A phenylalanine stands out from the proline-rich tail of the target, a CobE/GbiG C-terminal domain-containing protein from Comamonas. Two helices of an 89-residue minibinder gather around its ring.

Target: MRYLFAGWGFQAGALSQSFESCWTQAHQRLESADSAPCRWTFALLASKSQTSAARALQDWARQIPGHIDWKTCAESEIAHIATPSHSARLQQRFATGSVAEALALQAGAALTHRRLLVLRTVSADRRATLAIAGLPLPTPFTPGVLP

Starting binder: SKKLKEKDFLIDPKASPKELKKDLKKFKKQVKKDYDVDNLSEDNKMVASGIMYQFTTAVNANKDKFESAKDWEKLGKAIEKLYKELLLN

The phenylalanine is F141, and binder T56, V59 and N60 on helix 2 meet it along with W72 and I79 on helix 3. Helix 2 also crosses the target's loop residues L111 and H113 and strand residues Y3, F5 and R39.

All complexes here are modeled, and the binding outcomes drawn from them are predictions rather than measurements. Each mutant carries replacements in the binder and is compared with the template, the best design so far.

## Y53V and W72R

This mutant underperforms severely in silico. Y53 on helix 2 spans target H113, L135 and P136, whereas valine reaches only L135. Arginine loses the tryptophan's contact with target F141, and the binder shifts. Losing either aromatic surface could be responsible.

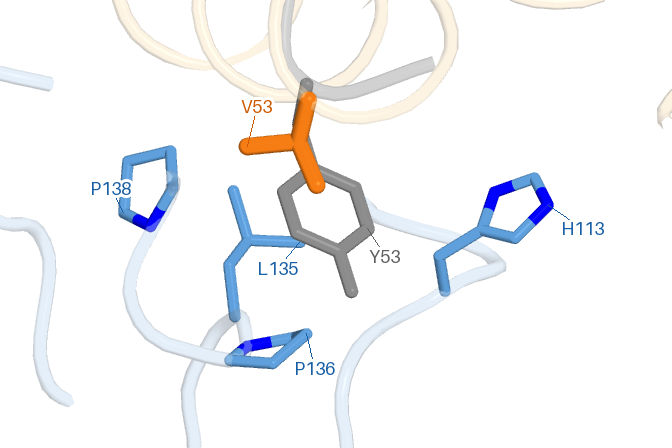
Y53V beside target H113, L135, P136 and P138, with the old side chain gray, the new orange and target residues blue. Dashes in these pictures mark polar contacts in a single prediction; some don't hold up in repeat predictions, and the text doesn't count them.

## E6M and K45R

The pair is predicted to be damaging. Binder loop residue E6 hydrogen-bonds to the backbone and side chain of target T112, while methionine merely rests against it. Position 45 on helix 2 grazes target Y3 either way. The lost bonds may outweigh new contacts between binder Y83 and the target's tail.

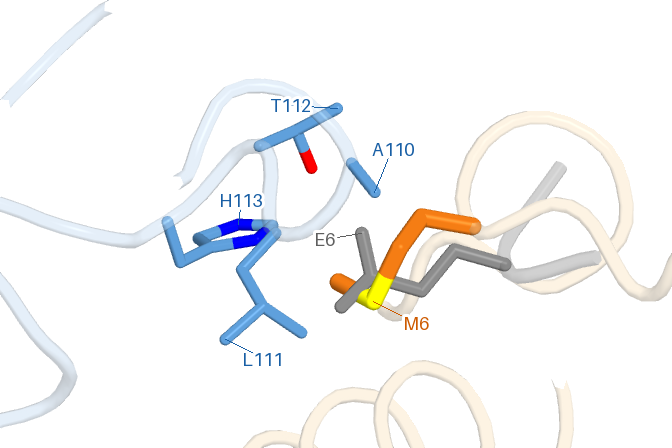
E6M beside target A110, L111, T112 and H113.

## E6W and Y53T

Heavy damage is predicted. The mutant has no reliable pose, so its contacts are unknown. Tryptophan cannot accept hydrogen bonds as glutamate does, and threonine lacks tyrosine's reach, so both may contribute.

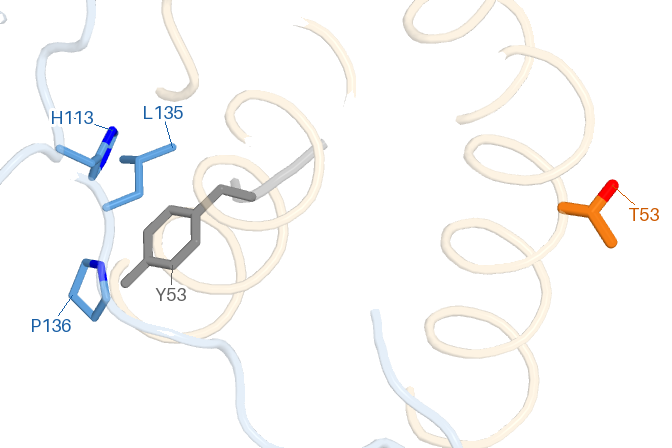
Y53T overlaid on the template's pose, near target H113, L135 and P136.

## K45Y and M46L

In silico, this mutant underperforms by a wide margin and cannot be placed with confidence. M46 on helix 2 normally lies against target Y3, F5 and L111. Branched leucine may fit there less well than flexible methionine, though the bulky tyrosine next door could also interfere.

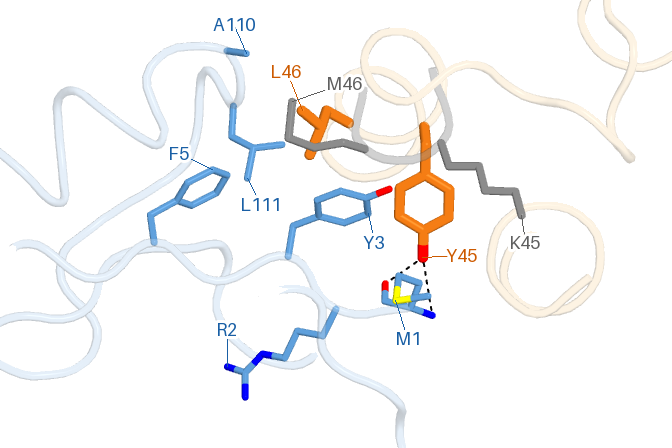
M46L and K45Y near target Y3, F5, A110 and L111.

## E6Y and V59Y

The two tyrosines are predicted to be damaging. Y6 lies along target L111 to H113, trading the T112 hydrogen bonds for one to H113, and Y59 still meets target F141. However, binder Y53 and Q54 lose H113, and W72 loses F141, suggesting that the added rings displace existing partners.

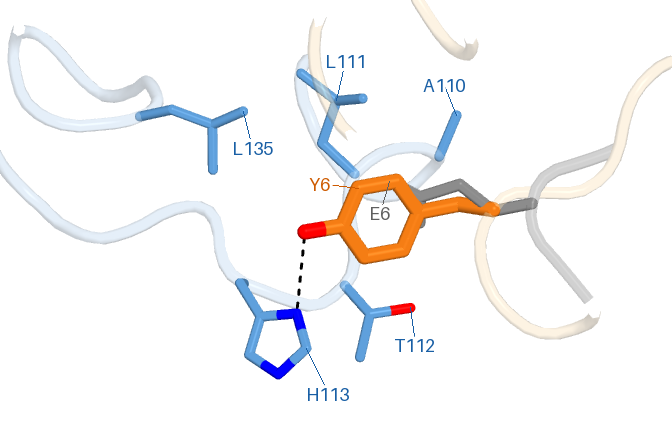
E6Y beside target L111, T112, H113 and L135.

## Y53I and G76E

This combination greatly underperforms in silico, leaving the pose uncertain. Isoleucine probably covers less of the target than tyrosine does. G76 on helix 3 sits at the edge of target F141, where glutamate would add bulk and charge beside a nonpolar ring.

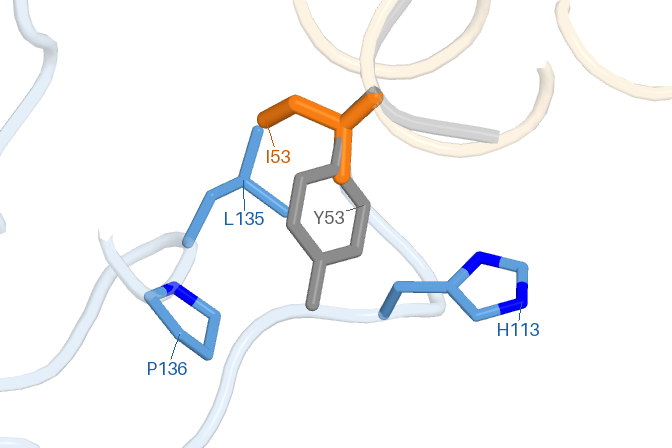
Y53I overlaid on the template's pose, near target H113, L135 and P136.

## E42D and W72L

These replacements are predicted to be damaging. On helix 2, the shorter aspartate forms a salt bridge with target R39 but gives up glutamate's hydrogen bond and packing with target Y3. Leucine leaves target F141 and only brushes T142. Both side chains seem too short for their former partners.

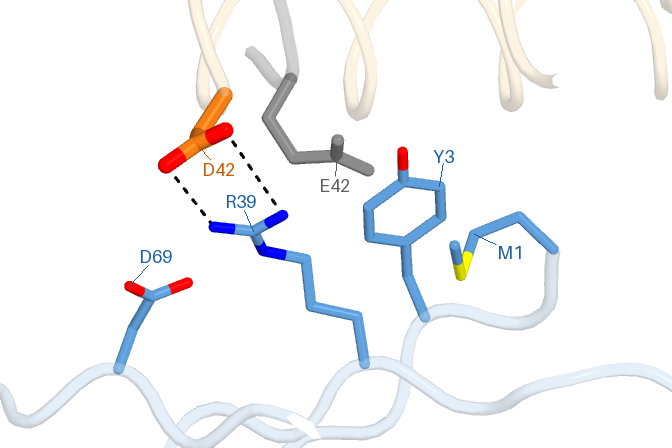
E42D near target M1, Y3, R39 and D69.

## T56I and E80D

The pair is predicted to be tolerated, and the template stays. Position 56 loses target F141 and skims P138, while position 80 on helix 3, previously without a stable partner, gains target V145. Loss and gain may cancel.

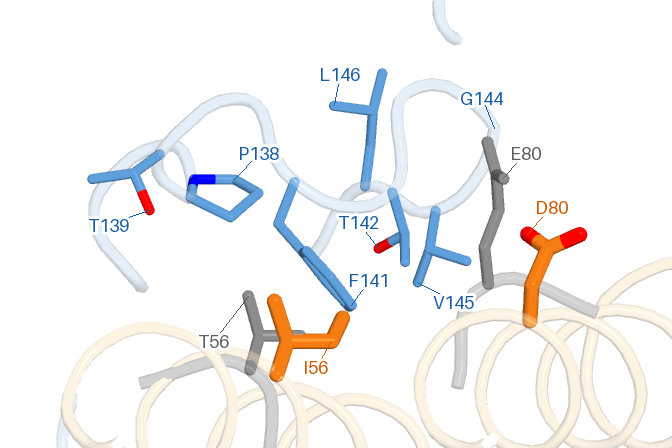
T56I and E80D along the target's tail, including P138, F141 and V145.

## V47I and E73Q

This mutant outperforms the starting design in silico and becomes the template. On helix 2, valine only grazes target L111, but isoleucine, one carbon larger, settles against A110. On helix 3, Q73 lightly touches target F141 and T142, where glutamate has no lasting contact. Fuller nonpolar packing is a plausible cause, although neither replacement is tested alone.

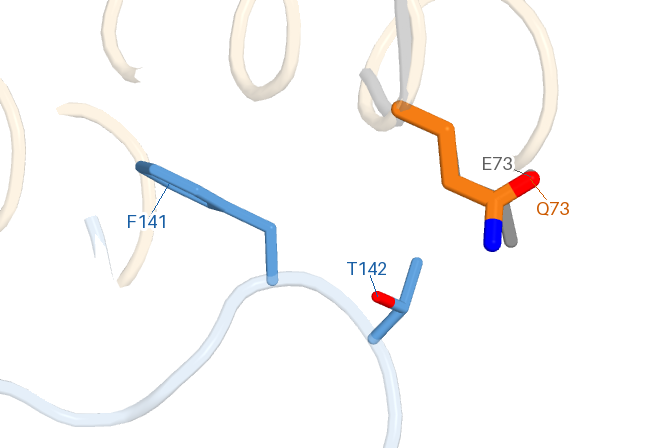
E73Q beside target F141 and T142.

## E6Q and M46F

Against the new template, these replacements are predicted to be severely damaging. No dependable pose emerges. Glutamine removes the charge that may strengthen the hydrogen bonds to target T112, and a rigid phenyl ring may not fit methionine's place among target Y3, F5 and L111.

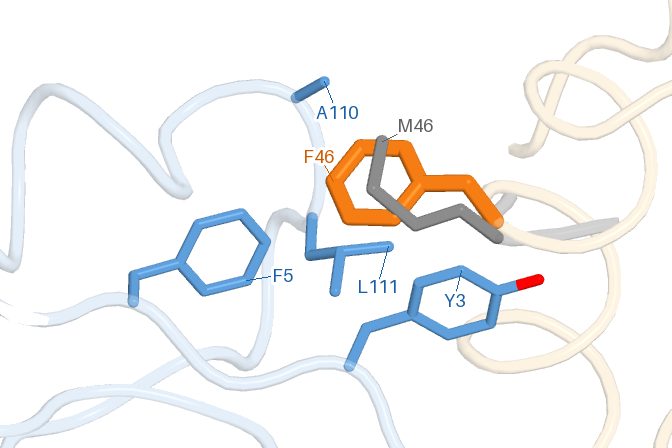
M46F near target Y3, F5, A110 and L111.

## K45I and T56L

The mutant underperforms sharply in silico. I45 remains at the margin of target Y3, and L56 exchanges target F141 for P138. Binder E42 and S49 also lose their packing with Y3, as does E80 with the F141 it meets in this template. Both ends of the interface appear to loosen.

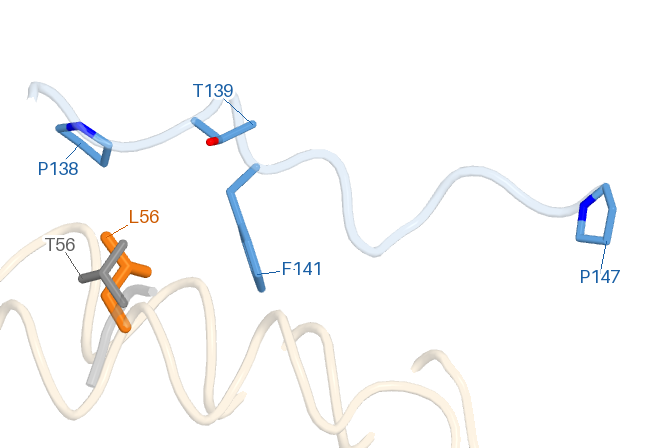
T56L near target P138, T139, F141 and P147.

## E6D and I47L

Together these are predicted to be damaging. Aspartate keeps both hydrogen bonds to target T112 but lacks the contact with L111 that E6 makes in this template. Leucine still meets target A110. Such small differences explain the result only weakly.

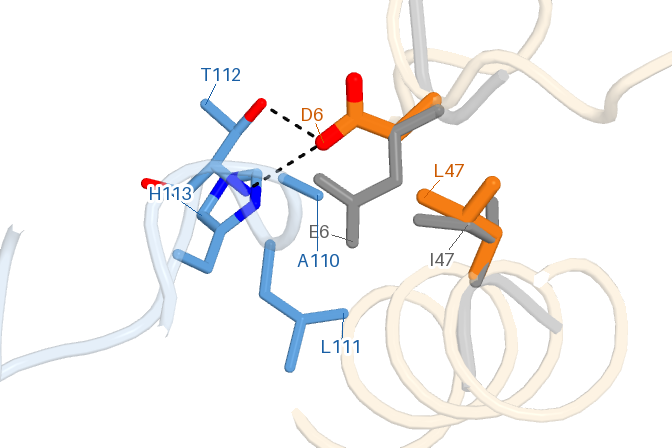
E6D and I47L beside target A110, L111, T112 and H113.

## Q73D and E80Q

This helix 3 mutant underperforms in silico. D73 gains target P143, whereas Q80 retains only a trace of glutamate's contact with target F141. Reduced coverage of that ring may be the cost.

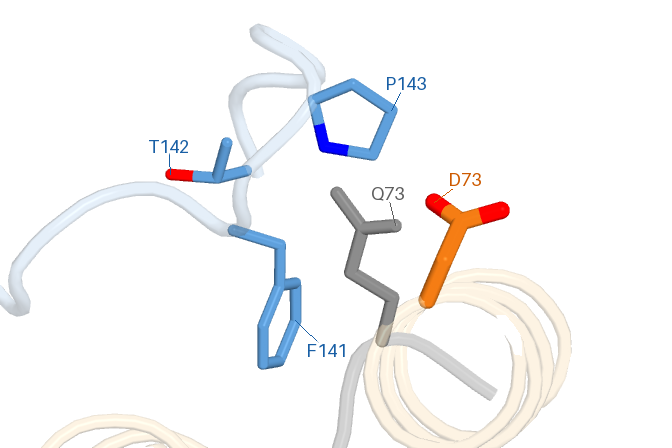
Q73D near target F141, T142 and P143.

## W72Y and E85K

The pair is predicted to be advantageous, and both replacements join the template. Tyrosine preserves the aromatic contact with target F141, adds T142 and L146, and hydrogen-bonds to the T142 backbone. Binder K63 now bonds to T142 too, and binder N60 reaches target T139. Position 85 on helix 3 has no stable target partner before or after, so tyrosine is the likelier contributor, though it is not isolated.

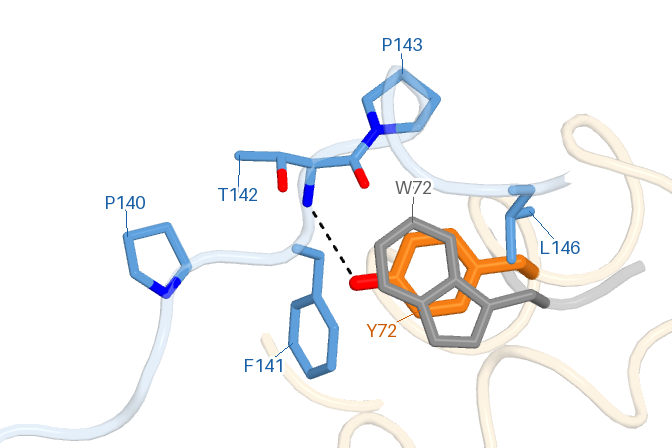
W72Y among target P140, F141, T142, P143 and L146.

## V31I and K32E

Both are predicted to be tolerated as a pair, and neither is kept. These helix 1 positions make no sustained contact with the target in either form, which probably explains the unchanged outcome.

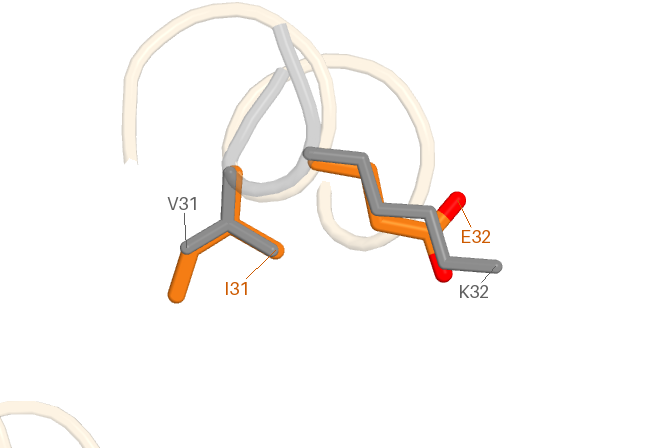
V31I and K32E, with no target residue close enough to draw.

## G50A and A78E

In silico, the mutant underperforms. Position 50 on helix 2 still skims target L111 and L135, and position 78 on helix 3 stays off the interface. Target H113 loses binder Y53 and bonds to binder E6, hinting that the added methyl group disturbs nearby packing, though an effect of E78 remains possible.

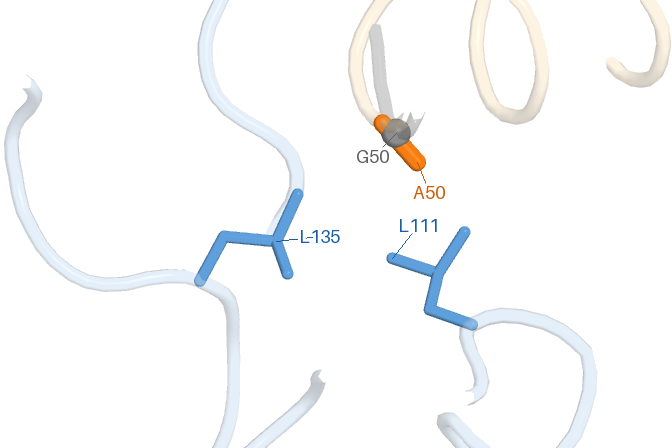
G50A beside target L111 and L135.

## K32E and Q73E

This mutant matches the template in silico and is not adopted. E32 stays clear of the target, and glutamate at 73 rests against target P143, as glutamine does in this template.

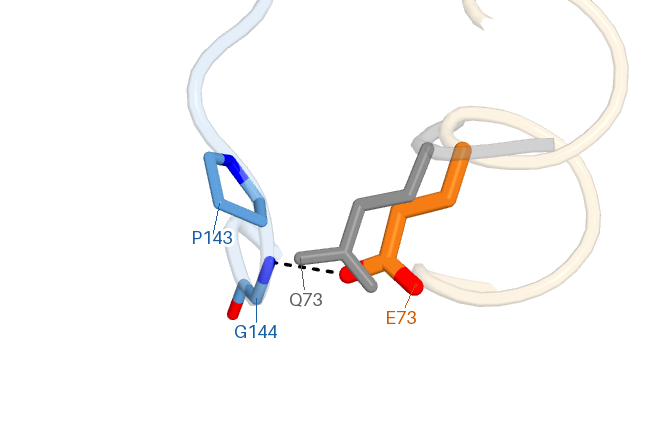
Q73E beside target P143 and G144.

## E67K and Q73E

These replacements are predicted to be tolerated, leaving the template unchanged. Binder loop position 67 has no regular target partner with either charge. E73 keeps target P143 and adds a hydrogen bond to the G144 backbone without evident benefit. Tolerance of glutamate here suggests that V47I mattered more than E73Q in the earlier gain.

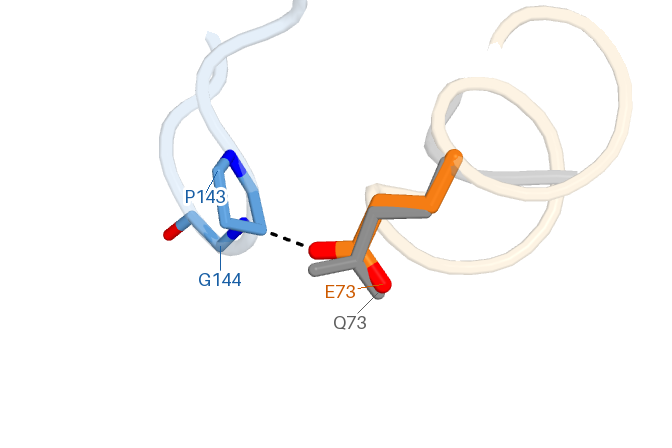
Q73E near target P143 and G144.

## What the predictions favor

The best design carries V47I, W72Y, E73Q and E85K. It far outperforms the start in silico, with a confidently modeled interface.

Final binder: SKKLKEKDFLIDPKASPKELKKDLKKFKKQVKKDYDVDNLSEDNKMIASGIMYQFTTAVNANKDKFESAKDYQKLGKAIEKLYKKLLLN

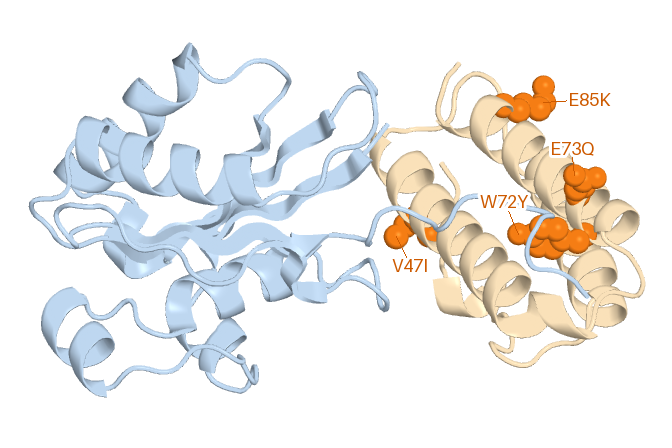
The final complex, with the target pale blue, the binder pale orange and side chains that differ from the start as orange spheres.

Because every mutant has two replacements, preferences at single positions are inferences. At the target's strands, the predictions favor binder E42, long enough to reach both Y3 and R39, and flexible M46 against Y3, F5 and nearby L111. At its loops, they favor binder E6 accepting hydrogen bonds from T112, nonpolar I47 against A110, and aromatic Y53 across H113, L135 and P136. Around target F141, they favor compact T56 and V59, together with Y72, which both packs and hydrogen-bonds, supported by polar N60 and K63.

The predictions argue against removing the rings at binder positions 53 and 72, replacing E6, K45 or M46, shortening E42, and possibly enlarging G50 or G76. Binder positions 31, 32 and 67, away from the interface, appear to leave room for variation.